Substitutions in a minibinder against a JetD domain protein

The target was a Wadjet protein JetD C-terminal domain-containing protein from Gammaproteobacteria, and the sequence used may represent a single domain of it. The binding site consisted mainly of a loop and the helix that follows it.

Target sequence: MIRLRILDASLTIHSLTDLTLTLSEFKQLKIAAKRVFIVGNKVTMLAFPDHPEAIVIFGLGYAVNLLVDAQCLQGRELYYWGDLDPDGLTILSRLRQYYPQVKSLLMDRKTLEHFKHLVVHAPTQSIEKELQYLTEEECLLYQKLHHGSLRLEQERISFNYLQKSLAI

The starting design was a minibinder of 82 residues: NLPPPIRETIYRRRDERGREVTIAARAYALGDDVFYIVTARDEDGTVYLRLILEPDEVDPGTIRRVFRRALERIDARERAAQ

A model of the two together, with the target as the first chain:
């Protein structure tokens, strides 16, 4: 099951903005969204601001391989936003294996520094040595987070900061 | 803005078909510790492999395995393009 929100009223299906689809239905979904935001948890997905020509989906964590060959993702502007920790960056790398165009959202050094007072120590599942689809800057960030067992939870990032990031 | 590496070693090898793979082993400081980012590229600059390694893992055997894996991935890409 894939949960999504339609962030632009002009794209709604029968005036519905919050949908839960089977994986098969999702892969066959034909929607005119130009941008797709793939987010790491349901709270962030439900709280995501409206945005022109966009949808937001819950990315299912490490199960991002389930999104392969989805018509609604092919050739679109794709953004991934998860917790800023080694697991989140590993998921970003795995998603780029299927969708090389994916850009990170709020998963960079600038964001980590801005919210450094909210960073926690948390165990990570990631022990990945191979991160082919991360940039070198993202690999440096991965190692910093892994070395310190650091996590910036995406829910800790303020709504105002997210809004400013999207206005660009 | 990447910090500069504290050390960089470049390995270049050609296979029997004349294909060149370049491996950059770049060391970075993290507090009192050091780690490597090892990247394998083809002649066009396409990345086929990127690893985070400890210093004692960057040895001639590992570099040979990185060359082998990069060539395997180049072969797979060439087959997919045919």
């Amino acid at each position: 099951m894939i949960r999504l929100r339609i962030l632009d009223a002009s794209l709604t299906i029968h005036s519905l903005t919050d949908l839960t689809l089977t994986l098969s239905e999702f892969k066959q979904l034909k929607i005119a969204a130009k941008r797709v935001f793939i987010v790491g948890n349901k709270v962030t997905m439900l709280a995501f601001p409206d945005h022109p020509e966009a949808i937001v989906i819950f990315g299912l964590g490490y199960a991002v391989n389930l999104l392969v060959d989805a018509q609604c993702l092919q050739g679109r502007e794709l953004y991934y936003w998860g917790d800023l920790d080694p697991d989140g960056l590993t998921i970003l790398s795995r998603l780029r294996q299927y969708y090389p165009q994916v850009k990170s959202l709020l998963m960079d050094r600038k964001t980590l520094e801005h919210f450094k007072h909210l960073v926690v120590h948390a165990p990570t599942q990631s022990i990945e040595k191979e991160l082919q689809y991360l940039t070198e800057e993202e690999c440096l960030l991965y190692q910093k987070l892994h070395h310190g067992s650091l996590r910036l939870e995406q829910e800790r990032i303020s709504f105002n900061y997210l809004q400013k990031s999207l206005a660009i | 803005n990447l910090p500069p590496p504290i050390r960089e070693t470049i390995y270049r090898r050609r296979d029997e078909r004349g294909r060149e793979v370049t491996i950059a082993a770049r060391a970075y400081a993290l507090g009192d510790d050091v780690f490597y980012i090892v990247t394998a590229r083809d002649e066009d600059g396409t990345v086929y492999l990127r690893l985070i390694l400890e210093p004692d893992e960057v040895d001639p055997g590992t570099i040979r395995r990185v060359f082998r894996r990069a060539l395997e991935r180049i072969d797979a890409r060439e087959r997919a393009a045919q």

On the target, the loop ran from Glu128 to Thr135 and was rich in charged and polar residues. The helix continued from Glu136 to His147, with nonpolar Cys139 and Leu140 among more polar neighbours. All structures and effects on binding described here came from evaluating computer models of the complex, not from measurement. Each design was compared with the reference, meaning the best design so far, which at first was the starting sequence.

The first design combined Arg69Ile and Arg73Glu in the binder's helix. Both arginines had formed salt bridges with target Glu130, and Arg73 had also hydrogen bonded to target Gln132. Predicted affinity was lower. The variant could not be placed reliably on the target, but removing positive charge and adding a negative one near a glutamate was probably unfavourable. The effects of the two substitutions could not be separated.

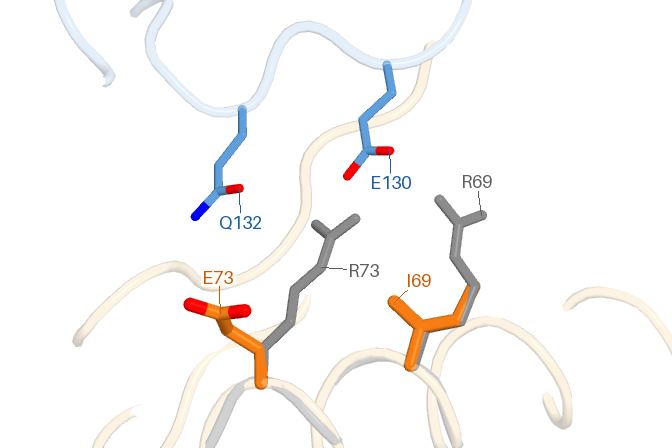
Binder substitutions Arg69Ile and Arg73Glu are overlaid on the reference pose near target Glu130 and Gln132, with old side chains in gray, new ones in orange and target residues in blue. Here and below, any dashes link polar atoms that lie close in one sampled model; the description keeps to bonds found in a majority of the models.

Next came Arg50Phe, in the binder's fourth strand. The arginine had paired its backbone with that of target Leu131, hydrogen bonded to the backbone of target Leu134 and rested against target Cys139. Computed binding went down, and the modelled arrangement was uncertain. A phenyl ring lacks arginine's flexibility and hydrogen bond donors, which may have made it a poor partner for exposed loop backbone.

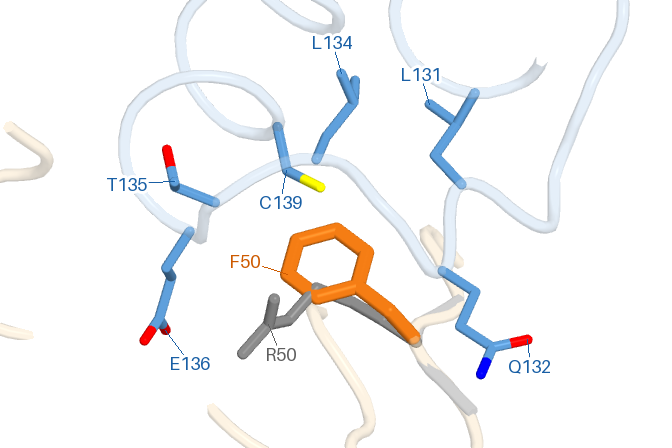
Binder Arg50Phe is superimposed on the reference pose, with target residues including Leu131, Leu134 and Cys139.

Asn1Lys changed the binder's first residue, which had only grazed target Glu137. This design ranked about the same and was not kept. The lysine brushed target Arg109 instead, while binder Leu2, Pro3 and Arg69 lost their respective interactions with target Glu136, Leu140 and Glu130. The tip of the chain seemed to contribute little with either side chain.

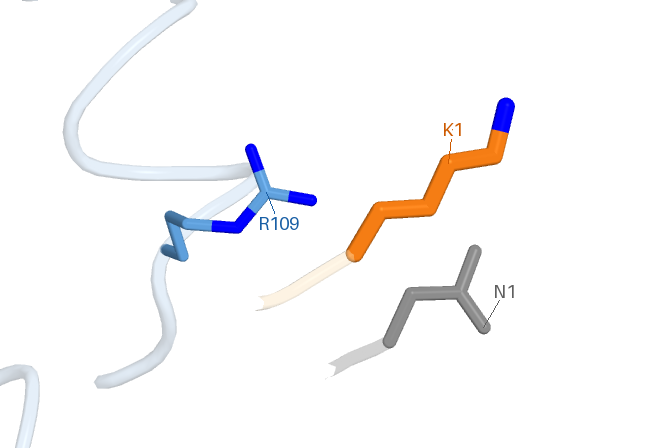
Binder Asn1Lys is shown with target Arg109.

Tyr48Asp replaced a tyrosine in the binder's fourth strand that had been linked to target Gln132 by a backbone hydrogen bond. Predicted affinity decreased, and no dependable model of the complex emerged. The backbone contact alone did not explain this. Aspartate is generally a poor strand former, so it may have unsettled the segment that met the target loop.

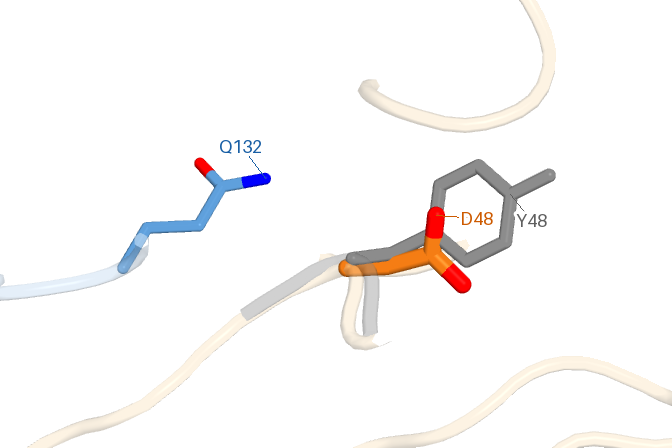
Binder Tyr48Asp appears beside target Gln132.

In the binder's second strand, Leu30Ile altered a residue lying against target Gln143, Lys144 and His147. Computed binding was essentially unchanged, so the leucine stayed. Isoleucine touched the same residues, suggesting that this spot tolerated different branching in a nonpolar side chain of equal size.

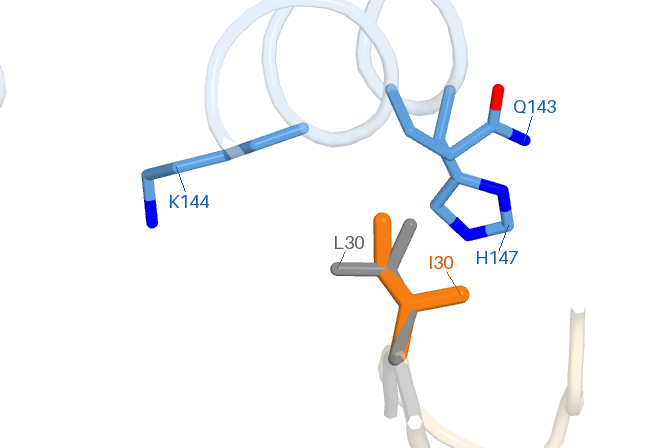
Binder Leu30Ile is shown with target Gln143, Lys144 and His147.

Another design paired Arg26Ala in the second strand with Ile37Val in the third. Binder Arg26 had made a salt bridge with target Glu136, and binder Ile37 had touched target Glu136, Cys139 and Leu140. Predicted affinity held about level, and the starting design remained the reference. Alanine scarcely reached the glutamate, and valine kept only the cysteine contact. The thinner interface did not account for the level result, though the lost interactions may simply have been worth little.

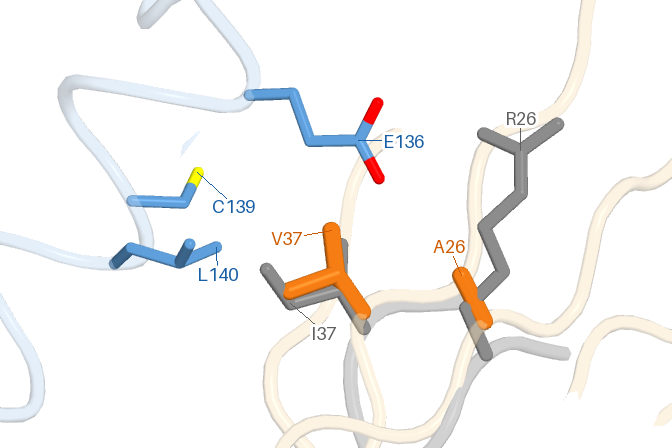
Binder Arg26Ala and Ile37Val are drawn with target Glu136, Cys139 and Leu140.

Tyr28Trp and Arg69Lys were then made together. Binder Tyr28, in the second strand, had hydrogen bonded to target Glu136 and leaned on target Leu140, while binder Arg69 had paired with target Glu130. Predicted affinity was higher, and this design became the reference.

The tryptophan lay against both Glu136 and Leu140 of the target, without the hydrogen bond, and the lysine made only glancing contact with target Glu130. Elsewhere, binder Leu49 gained contact with target Glu130, and binder Leu30 lost contact with target Lys144. A broader ring covering the helix was a plausible source of the gain, although neither substitution was tested alone.

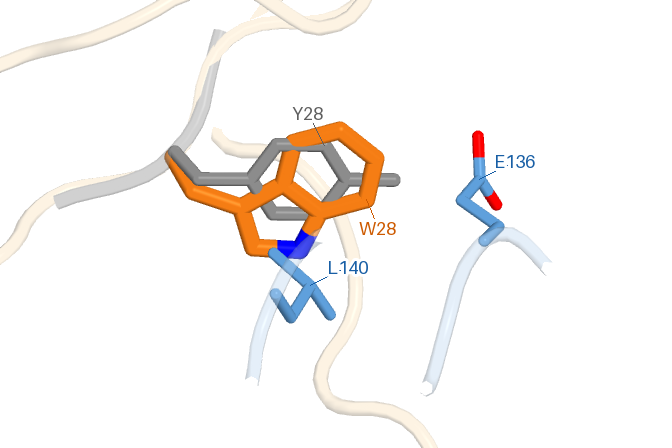
Binder Tyr28Trp is shown against target Glu136 and Leu140.

From this reference, the next design introduced Leu2Asn, Trp28Tyr, Asp33Ala and Phe35Val. Binder Leu2 had contacted target Glu136, Glu137 and Leu140, overlapping the patch under binder Trp28. In the binder's third strand, Asp33 had touched target His147, and Phe35 had covered target Leu140 and Gln143. The design ranked lower, with no trustworthy placement on the target. Smaller or more polar side chains around target Leu140 may have left it less well buried, but no single substitution could be blamed.

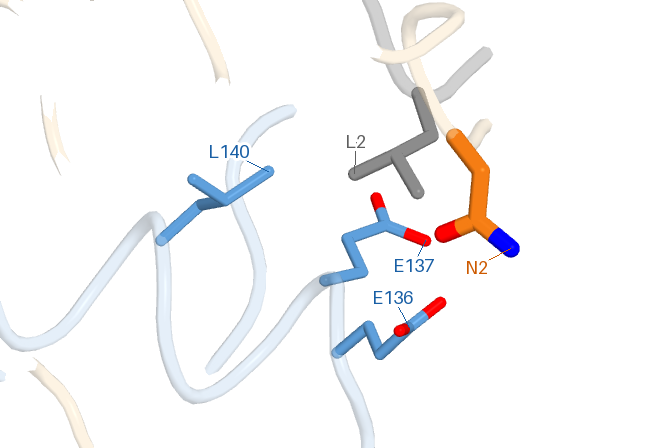
Binder Leu2Asn is drawn with target Glu136, Glu137 and Leu140.

Arg73Met replaced the binder arginine that had made a salt bridge with target Glu130 and a hydrogen bond with target Gln132. Computed binding went down sharply. The model was too uncertain to show new contacts, but methionine is uncharged and has no side-chain hydrogen bond donor. Along with the earlier design containing Arg73Glu, this suggested that a positive, hydrogen bonding group mattered here.

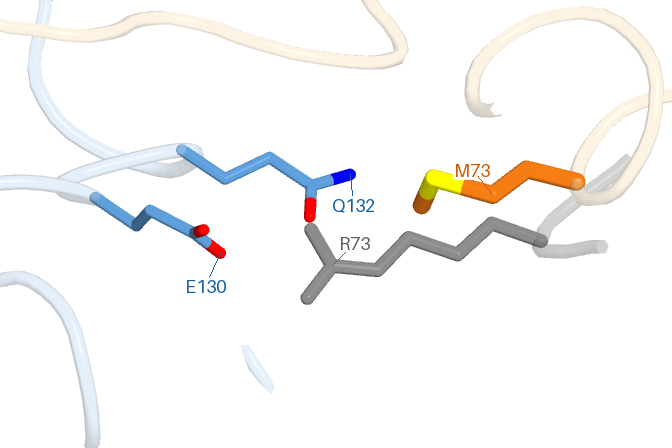
Binder Arg73Met appears with target Glu130 and Gln132.

Arg50Val revisited the binder arginine that had engaged target Leu131, Leu134 and Cys139. Predicted affinity decreased, and the binder's position was again unresolved. Valine suits strands and can still pair through its backbone, so the loss probably arose from the side chain. Like phenylalanine, it offered no long polar arm to reach the target's backbone.

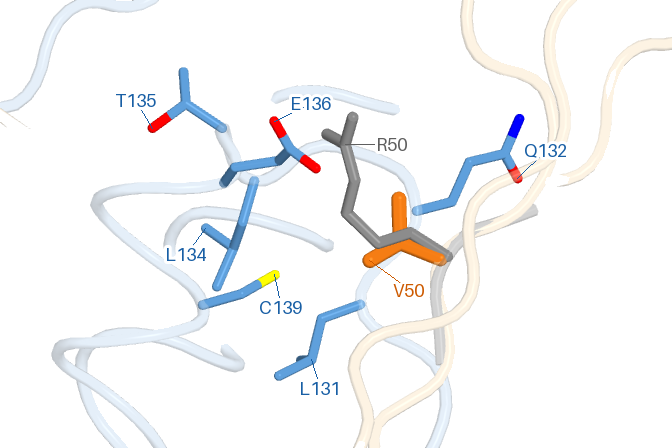
Binder Arg50Val is shown among target residues including Leu131, Leu134 and Cys139.

Trp28Arg and Phe35Ser exchanged two aromatic binder residues for polar ones. The tryptophan had rested on target Glu136 and Leu140, and the phenylalanine on target Leu140 and Gln143. This design ranked lower than the reference.

Binder Arg28 formed a salt bridge with target Glu136 and still touched target Leu140. Binder Ser35 hydrogen bonded to target Gln143, and binder Leu30 regained contact with target Lys144. Polar interactions at a surface must compete with water, and these apparently did not repay the combined loss of the rings.

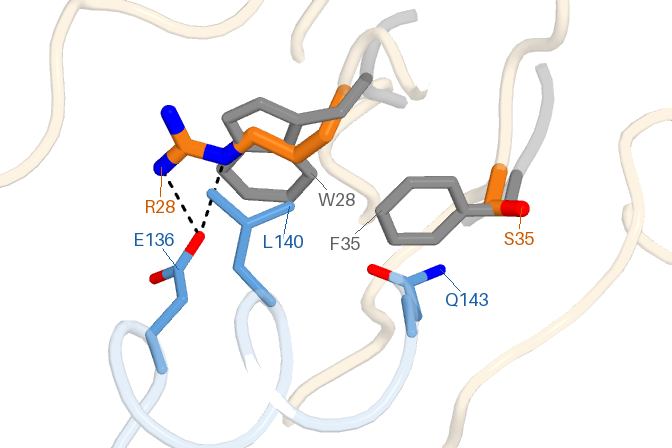
Binder Trp28Arg and Phe35Ser are drawn with target Glu136, Leu140 and Gln143.

The following design combined Leu2Met, Leu30Phe, Tyr36Trp and Leu51Val. Binder Leu2 had touched target Glu136, Glu137 and Leu140, binder Leu30 had met target Gln143 and His147, and binder Leu51 had lain against target Glu130. Tyr36, in the binder's third strand, had made no consistent contact. Predicted affinity increased greatly, and all four substitutions were carried into the new reference.

Binder Met2 and Val51 kept their predecessors' partners. Binder Phe30 occupied a different patch, against target Arg109, Leu140, Leu141 and Lys144, with a backbone hydrogen bond to that lysine. Binder Trp36 gained a backbone hydrogen bond to target Gln143. Nearby, binder Asp33 formed a salt bridge with target Lys144, and binder Phe35 gained contact with target Lys144 and His147. The new phenyl ring may have nestled among the leucines and the hydrocarbon stems of the charged residues, helping the sheet settle onto the helix. The gain, however, could be credited only to the whole set.

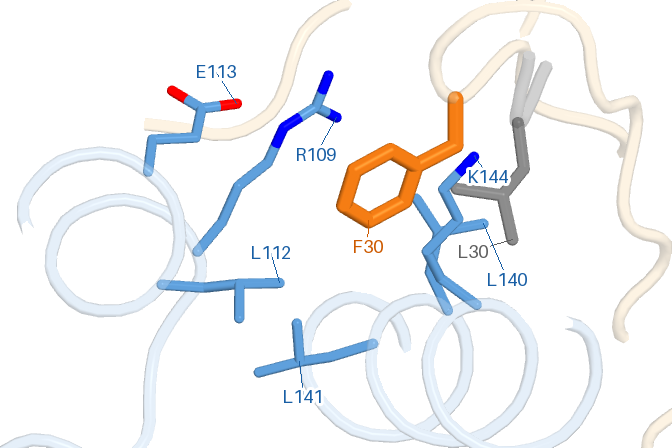
Binder Leu30Phe is shown with the previous binder overlaid on the new pose, near target residues including Arg109, Leu140, Leu141 and Lys144.

Phe30Met and Ile37Lys came next. Binder Phe30 had filled the patch just described, and binder Ile37 had sat against target Glu136, Cys139 and Leu140. Predicted affinity was much lower, and the complex could not be modelled with confidence. Methionine lacked the flat ring, while lysine may have forced a charge into a partly nonpolar contact where valine had seemed acceptable. Either or both could have been responsible.

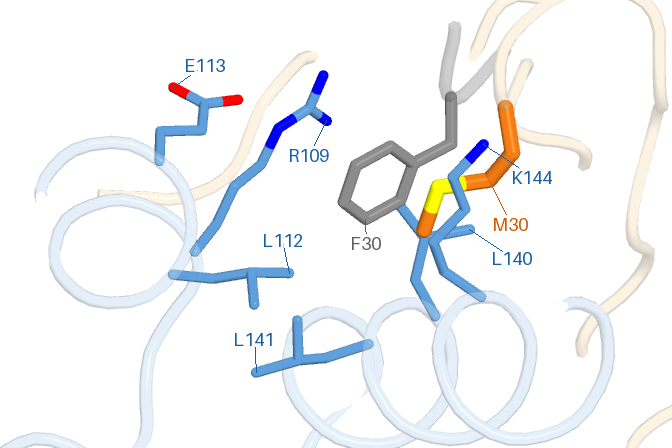
Binder Phe30Met is superimposed on the reference pose, near target residues including Arg109, Leu140, Leu141 and Lys144.

Phe30Met was also combined with Phe35His, Ile52Ser and Glu57Asp. Alongside the patch held by binder Phe30, binder Phe35 had touched target Gln143, Lys144 and His147. Ile52, in the binder's fourth strand, had paired backbones with target Lys129 and pressed against target Lys129, Cys139, Tyr142 and Gln143. Glu57, in a binder loop, had formed a salt bridge with the same lysine. Computed binding went down steeply, leaving no reliable structure to inspect. Lost nonpolar packing and a shorter acidic side chain were plausible causes, but their shares were unknown.

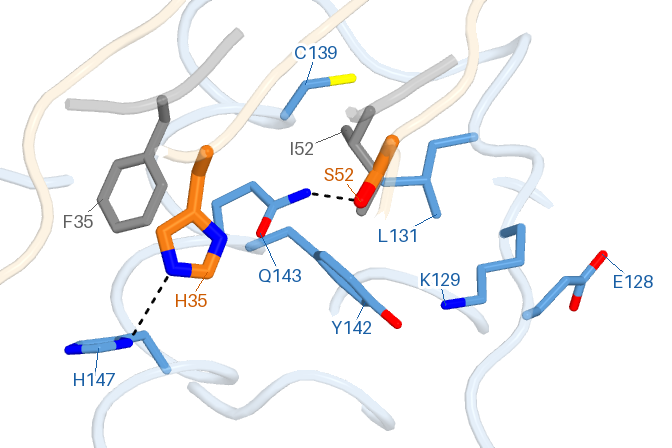
Binder Ile52Ser and Phe35His appear with target residues including Lys129, Cys139, Tyr142, Gln143 and His147.

Glu54Trp changed a binder loop residue just past the fourth strand, where glutamate had only skimmed target Lys129. The design ranked higher and became the reference. Tryptophan lay against target Lys129, Tyr142, Gln143 and His146. As the only substitution, it accounted for the gain, probably because its large ring buried aromatic surface and the lysine's stem at a position that had contributed little.

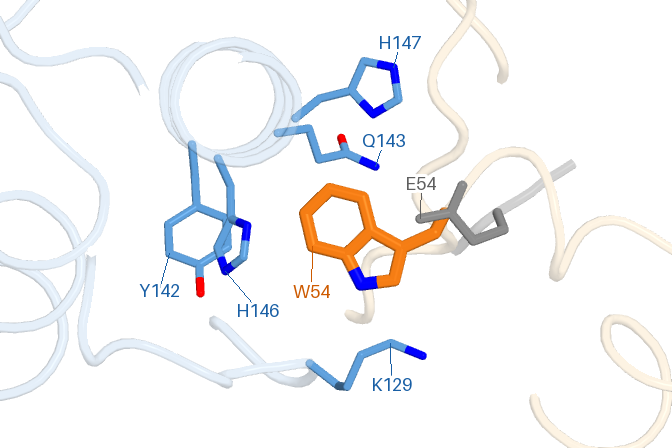
Binder Glu54Trp is drawn with target Lys129, Tyr142, Gln143, His146 and His147.

That design was the best overall, with far higher predicted affinity than the start and a confidently modelled interface. It carried Leu2Met, Tyr28Trp, Leu30Phe, Tyr36Trp, Leu51Val, Glu54Trp and Arg69Lys.

Final sequence: NMPPPIRETIYRRRDERGREVTIAARAWAFGDDVFWIVTARDEDGTVYLRVILWPDEVDPGTIRRVFRKALERIDARERAAQ

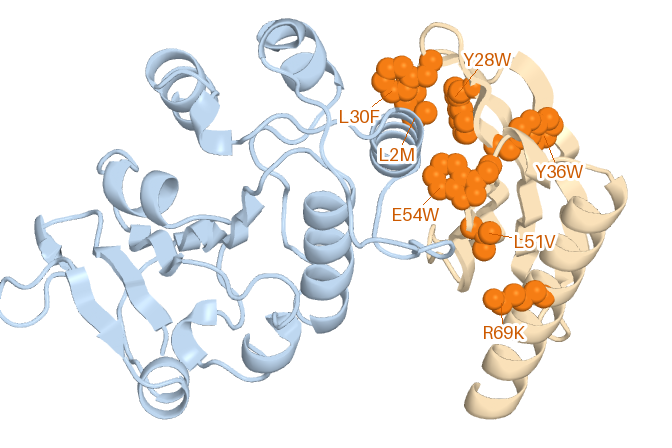
The whole final complex is shown with the target in pale blue, the binder in pale orange and side chains that differ from the start as orange spheres.

Along the target loop, the predictions favoured backbone pairing supported by polar side chains. Binder positions 50 and 52 paired with target Leu131 and Lys129. Arginine was preferred at binder position 50, reaching the backbone of target Leu134, and especially at position 73, opposite target Glu130. In the final model, binder Lys69 also bridged to that glutamate, and binder Glu57 to target Lys129.

Over the target helix, the predictions favoured aromatic and nonpolar coverage. Binder Met2, Trp28, Phe30 and Ile37 surrounded target Leu140, binder Phe35 lay by target Lys144 and His147, and binder Ile52 and Trp54 met target Tyr142. Of these, only Trp54 had its benefit shown by a substitution made alone. The changes to avoid, by these predictions, were nonpolar replacements for binder Arg50 or Arg73, aspartate at binder position 48, and combinations that traded the helix-facing rings and nonpolar side chains for polar ones, even when new hydrogen bonds or salt bridges appeared.